# Mutating a nanobody against a sensor histidine kinase

The target is a sensor histidine kinase from Micrococcales, possibly a single domain of it: MPALIETMRLSGLEVSLLETGAPRRPLPPGGELAAYRIVQEALTNTLRHGGPQASAFLTLAWTGRGLDVQADDDGRGADADPGTRGSGQGLRGVAERVALFGGTLETGPRVGAGYRVSAHLPYSAV

The starting nanobody, numbered sequentially rather than by an antibody scheme, is: QVQLQESGGGLVQAGGSLRLSCAASGNINSNDWMGWYRQAPGKERELVAGILNGRFINYADSVKGRFTISRDNAKNTVYLQMNSLKPEDTAVYYCAVISVPRSPTDVQHEYWGQGTQVTVSS

Here is the predicted structure of the unmutated complex.
Amino acid sequence: MPALIETMRLSGLEVSLLETGAPRRPLPPGGELAAYRIVQEALTNTLRHGGPQASAFLTLAWTGRGLDVQADDDGRGADADPGTRGSGQGLRGVAERVALFGGTLETGPRVGAGYRVSAHLPYSAV
Amino acid sequence: QVQLQESGGGLVQAGGSLRLSCAASGNINSNDWMGWYRQAPGKERELVAGILNGRFINYADSVKGRFTISRDNAKNTVYLQMNSLKPEDTAVYYCAVISVPRSPTDVQHEYWGQGTQVTVSS
């Protein structure tokens, strides 16, 4: 995760990362990769479709239920290309995998400006 | 150092409203996270709402549409307007300021208020 965020910063994206809590239990096999892919796709879309000097806010919150991943940007959001929305296509495979873990993945424009990618990844059943 | 002063808690009937305020003083940055968290007896502390630099806002699902967070950067004060209160909203509400890392060498620092009790009677 840190290397991914630094790569995005070197490409000109201002990224703020807030991490809260600590893992109570493991994610299911592939859960950490899914979290990585969600963040990667969200930040890549911010770079691709954000306006000049777009900013992103990434939160990782470990709760009693699992990991909550959220990536917001303040760019142009769902402008420009009707029907591509950027984030919908690149995340469909990840969304299917997340659903197999019993999680959720949602995307859409934010109120005002920018885009939000939000996911919940439950812990493994033990 | 950051110092937090919370106000606005109390007892209210279900369906009522309260407004919480948290004034921050000391070395704070307009880009720091300011948020409201709550803890009911026997439960983990949870995020209620938070705001970063006036542009990024998060709400817990359980409060969306009922609570509104806002921030006055000139006063370094964050507000939580709580409408349509339910007994399930009963908790101690804590204000927090969290410095958000902007480089690999930055350390996240957290500052917490003392908490204010909110009690919603049925």

Every structure and binding outcome here comes from computation, and none has been measured.

1. We begin by changing the binder's Trp33 to Phe, in CDR1. This candidate's predicted affinity is about the same as that of the starting design. Trp33 rests against the target's Leu18 and Phe57, two hydrophobic strand residues, and phenylalanine reaches both as well. A smaller aromatic ring apparently covers this patch adequately, but it brings no advantage, so the starting design remains the incumbent, our best so far.

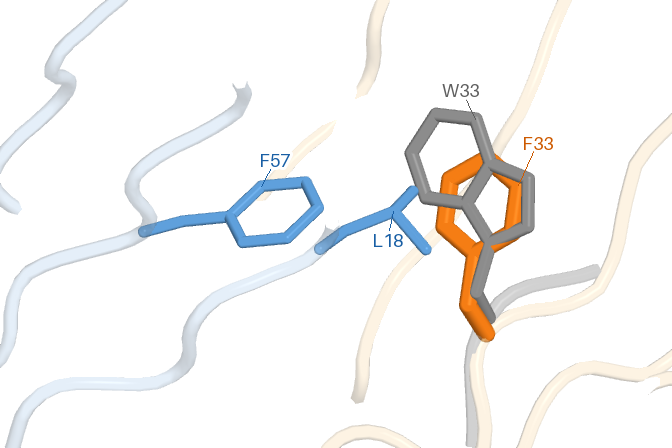
Trp33 to Phe beside the target's Leu18 and Phe57, with the old side chain in gray, the new one in orange and target residues in blue. Dashes in these pictures mark polar contacts in a single prediction; only those that persist from model to model count as bonds in the text.

2. If we mutate Asn58 to Gln, in CDR2, the target is expected to find the binder about as tight a partner as before. Asn58 hydrogen bonds to the target's Gln70 and Arg116. The longer glutamine bonds to the target's Thr59 instead, while the binder's Arg55 picks up a hydrogen bond to the target's Ser55. This looks like an even trade of polar contacts, and we keep Asn58.

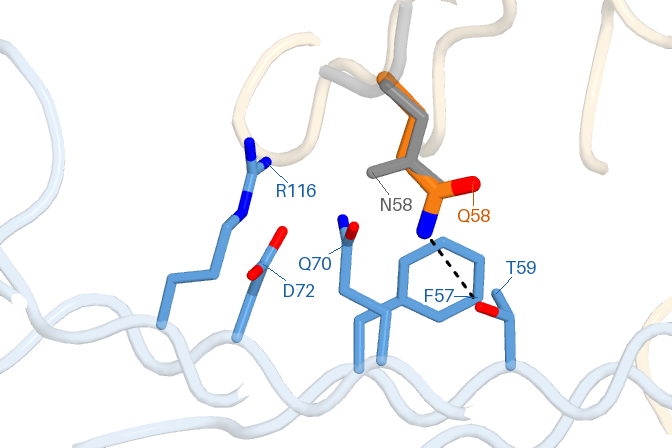
Asn58 to Gln, with the target's Phe57, Thr59, Gln70, Asp72 and Arg116.

3. Next door, Ile57 to Asn gives a large loss of predicted affinity. In the incumbent, the binder's Ile57 is linked to the target's Arg116 by a backbone hydrogen bond, whereas the candidate cannot be placed reliably on the target. That bond alone does not explain why the side chain matters. Perhaps the branched, hydrophobic isoleucine helps hold CDR2 in shape.

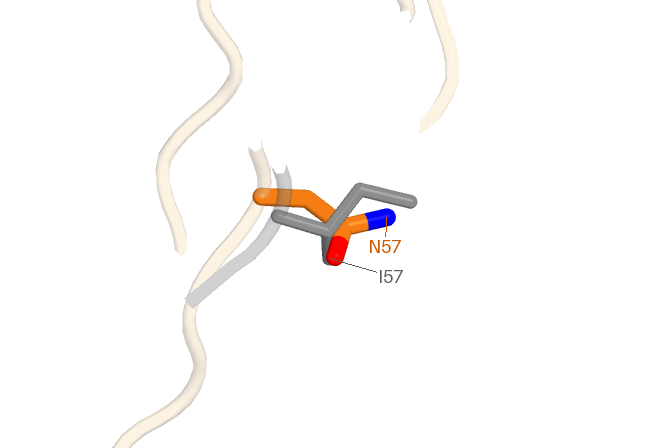
Ile57 to Asn, with no target residue near enough to be drawn.

4. With Gly54 to Ser, also in CDR2, the binder's modelled hold on the target tightens. Neither residue makes a consistent contact with the target, so the effect seems indirect. Elsewhere, the binder's Arg55 now lies snugly against its salt bridge partner, the target's Asp74, and framework residue Glu44 gains a hydrogen bond to the backbone of the target's Gly64. Serine is less flexible than glycine and may steady the loop. This candidate becomes the incumbent, and Ser54 is carried forward.

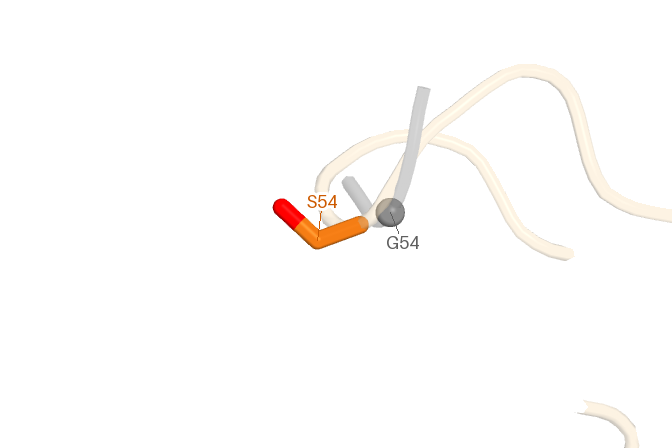
Gly54 to Ser, with no target residue close enough to appear.

5. For Glu110 to Leu, in CDR3, the computed result is much weaker binding. The binder's Glu110 only grazes the target's Glu19 and Thr20, yet with leucine no dependable arrangement of the complex emerges. Such marginal contacts do not account for the loss. The glutamate may matter to the conformation of CDR3 itself, and it stays.

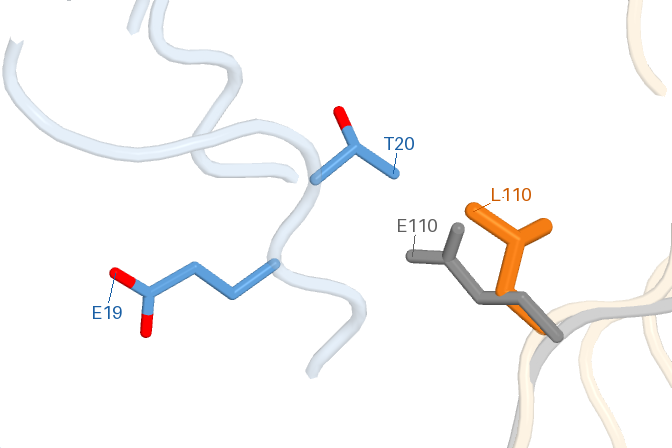
Glu110 to Leu, laid onto the incumbent's pose, near the target's Glu19 and Thr20.

6. Back in CDR1, we try Trp33 to Leu, and predicted affinity is far lower than the incumbent's. Where tryptophan covers the target's Leu18 and Phe57, leucine leaves the binder without a well-defined position. Since phenylalanine is tolerated here, we can infer that hydrophobicity is not enough and that this patch calls for a broad, flat ring. We retain Trp33.

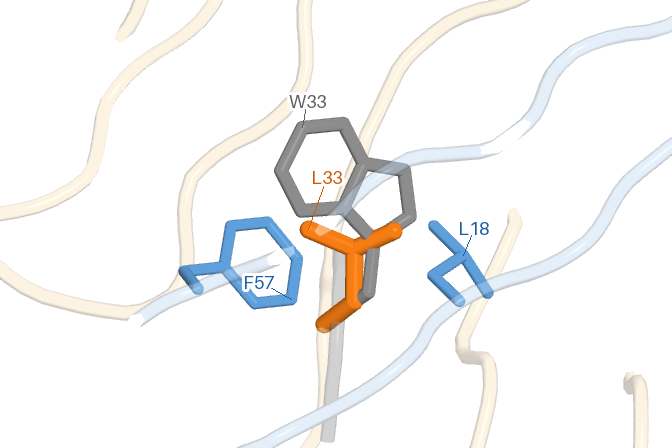
Trp33 to Leu, with the target's Leu18 and Phe57.

7. If we mutate Phe56 to Gly, in CDR2, the binder is predicted to become a far looser partner. The incumbent's ring nestles among the target's Ser55, Ala56, Phe57, Asp72, Asp73, Asp74 and Arg110, where strands meet loops. Glycine removes that side chain entirely, and no convincing complex remains. Lost packing is the likely cause, perhaps compounded by a more flexible backbone.

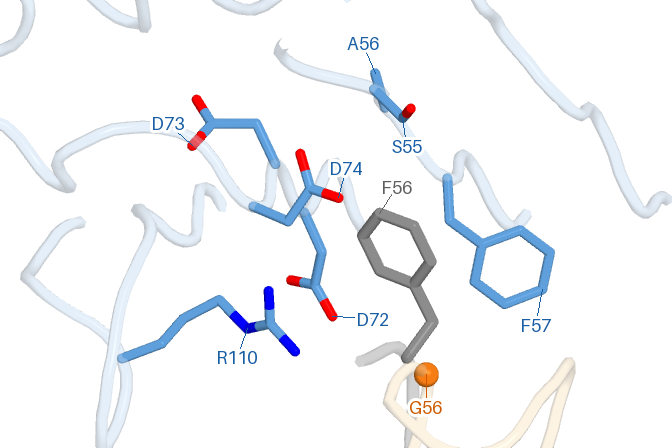
Phe56 to Gly, laid onto the incumbent's pose, among the target's Ser55 to Phe57, Asp72 to Asp74 and Arg110.

8. At the same position, Phe56 to Tyr brings a large drop in predicted affinity. The ring still meets the target's Ala56, Phe57, Asp72, Asp73 and Arg110, though no longer Asp74. Tyrosine even adds hydrogen bonds, to the target's Ser55 and to the backbone of Ser55 and Ala56. Plausibly, burying the hydroxyl costs more than those bonds repay, or it nudges the ring out of place. Notice that new hydrogen bonds need not make a better design.

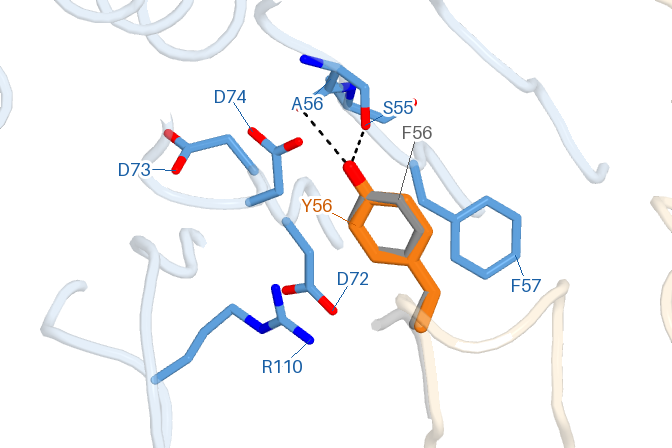
Phe56 to Tyr, with the target's Ser55, Ala56, Phe57, Asp72, Asp73, Asp74 and Arg110.

9. With Leu52 to Asn, again in CDR2, the modelled grip on the target loosens sharply. Leucine presses against the target's Phe57, while asparagine hardly reaches it. The hydrogen bond from the binder's Glu44 to the backbone of the target's Gly64 also disappears. A polar amide seems a poor substitute for hydrocarbon against this aromatic ring, and the incumbent stands.

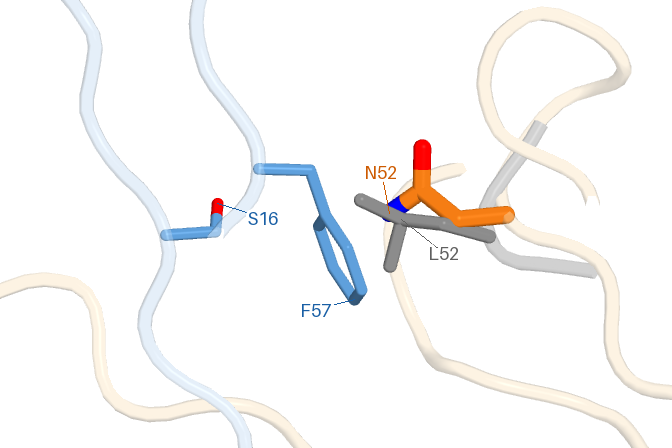
Leu52 to Asn, beside the target's Ser16 and Phe57.

10. For Leu52 to Ile, computed binding is much weaker. Leucine's contact with the target's Phe57 gives way to a complex whose geometry is uncertain. These side chains are isomers, so size and hydrophobicity hardly change. The likely difference is shape: isoleucine branches right next to the backbone, which may disturb the loop or its approach to the ring.

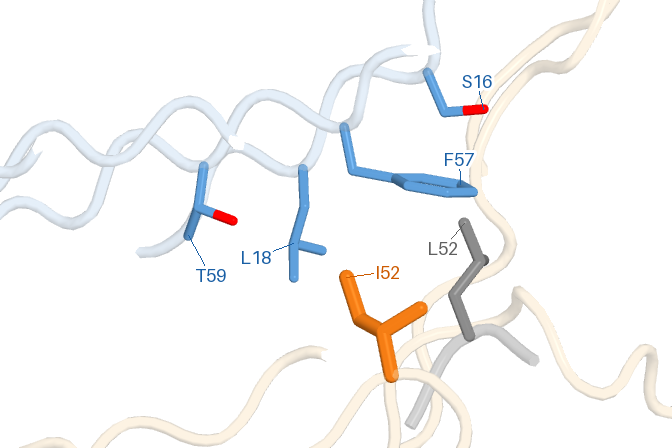
Leu52 to Ile, with the target's Ser16, Leu18, Phe57 and Thr59.

11. Now take Phe56 to Leu. This candidate's predicted affinity falls far below the incumbent's. The broad contact that phenylalanine makes around the target's Phe57, Asp72 and Arg110 has no trustworthy counterpart, because the binder finds no clear placement. Leucine is still hydrophobic, but it probably lacks the reach and flatness to fill this site.

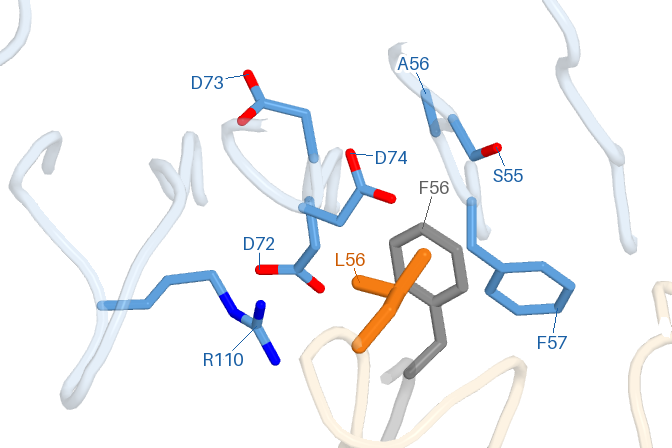
Phe56 to Leu, among the target's Ser55 to Phe57, Asp72 to Asp74 and Arg110.

12. If we instead change Phe56 to Val, the target is expected to hold the binder far more loosely. With a short, branched side chain in place of the ring that lies between the target's strands and loops, the complex is poorly defined. Taken together, glycine, tyrosine, leucine and valine suggest that this site wants an aromatic ring without a polar tip. Phe56 stays.

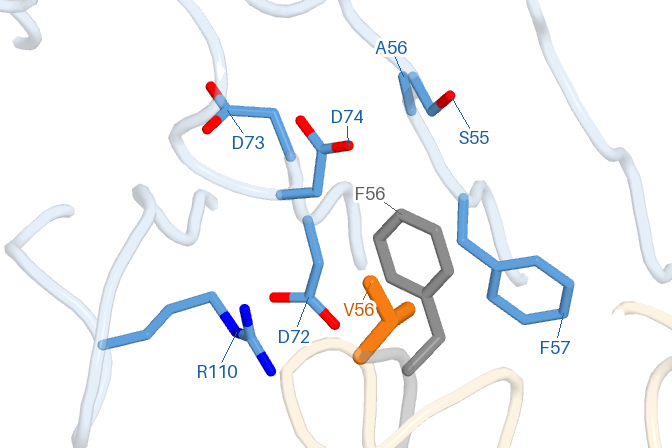
Phe56 to Val, with target residues including Ala56, Phe57, Asp72 and Arg110.

13. The mutation Leu52 to Trp produces a large loss of predicted affinity. Leucine fits against the target's Phe57, but the tryptophan candidate settles into no reliable binding geometry. An indole can stack well with phenylalanine in other settings. Here it may simply be too bulky, given that the binder's Trp33 and Phe56 already touch the same target residue.

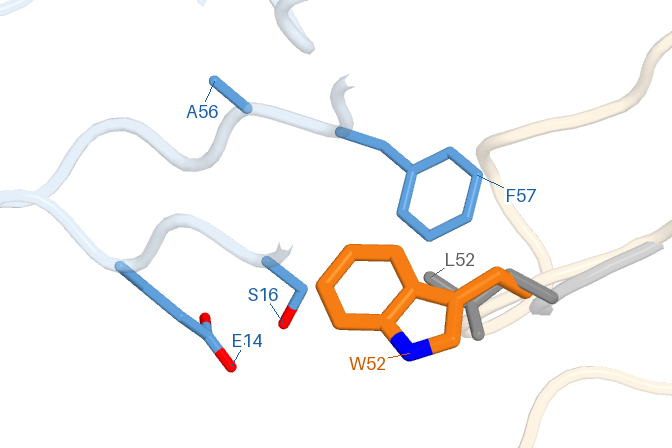
Leu52 to Trp, with the target's Glu14, Ser16, Ala56 and Phe57.

14. With Leu52 to Met, the binder's predicted hold loosens, though less severely than with the other replacements here. Methionine keeps the contact with the target's Phe57 and also leans on its Ser16. A flexible, nonpolar chain can probably adapt where asparagine, isoleucine and tryptophan cannot, but it may fit less precisely than leucine or cost more to immobilize. We keep Leu52.

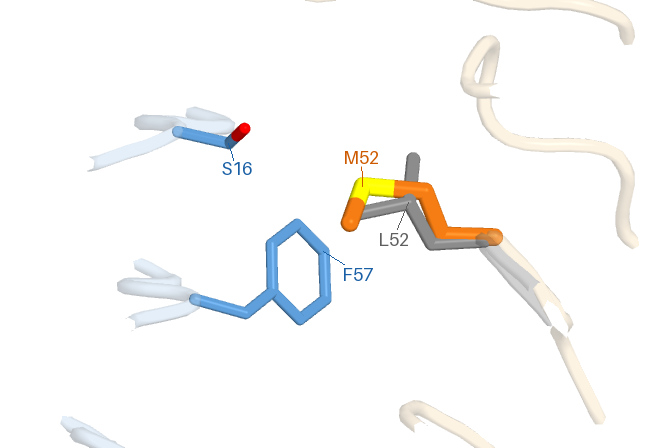
Leu52 to Met, beside the target's Ser16 and Phe57.

15. For Pro101 to Ile, in CDR3, the computed result is tighter binding. Proline only brushes the target's Arg9 and Leu17. Isoleucine sits against Leu17 and forms a backbone-to-backbone hydrogen bond with it. Proline has no amide hydrogen and restricts the backbone, so replacing it plausibly lets CDR3 pair with this target strand. Relative to the incumbent, the binder's Val100 and Arg102 gain packing against the target's Leu17 and Ser16, respectively, while the binder's Phe56 loses its contact with the target's Ser55. Ile101 is adopted.

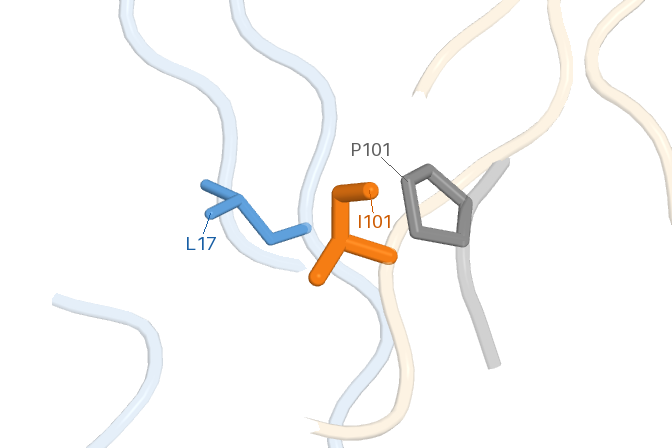
Pro101 to Ile, beside the target's Leu17.

The best design overall combines Gly54 to Ser with Pro101 to Ile. It is predicted to bind far better than the starting nanobody, and its interface is modelled with confidence.

Its sequence is: QVQLQESGGGLVQAGGSLRLSCAASGNINSNDWMGWYRQAPGKERELVAGILNSRFINYADSVKGRFTISRDNAKNTVYLQMNSLKPEDTAVYYCAVISVIRSPTDVQHEYWGQGTQVTVSS

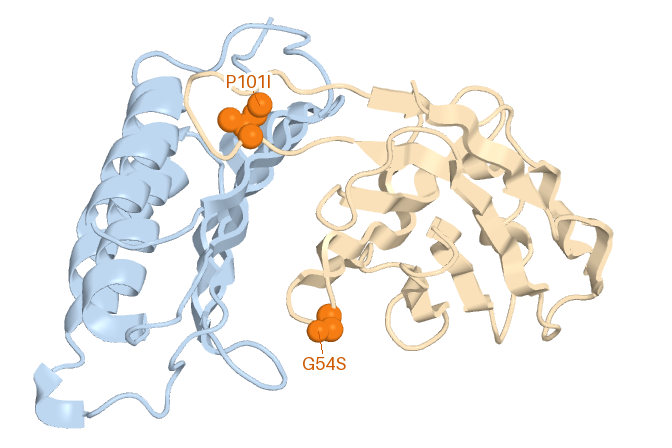
The whole final complex, with the target in pale blue, the binder in pale orange, and the side chains of Ser54 and Ile101 as orange spheres.

So what does this target want from a binder? The predictions favor a closely fitted hydrophobic cluster around the target's Leu18 and Phe57. On the binder, that means an aromatic ring at position 33, either tryptophan or phenylalanine, with leucine at 52 and phenylalanine at 56. They also favor a CDR3 that follows the target strand from Ser16 to Glu19, with the binder's Ile98, Val100 and Ile101 supplying nonpolar contact, and Arg102, Gln108 and the backbone of Ile101 supplying hydrogen bonds. Of those CDR3 positions, only 101 has been varied.

Around this core, the modelled binder forms salt bridges from Glu44 and Arg55 to the target's Arg24 and Asp74, respectively, and its position 58 accepts either asparagine or glutamine. The predictions also favor the binder's Ser54, Ile57 and Glu110, possibly for loop shape, since none has a steady target contact in the final complex. They argue against giving up the ring at 33 or 56, adding a hydroxyl at 56, putting a polar, bulky or differently shaped side chain at 52, and leaving proline at 101, where the backbone can otherwise pair with the target.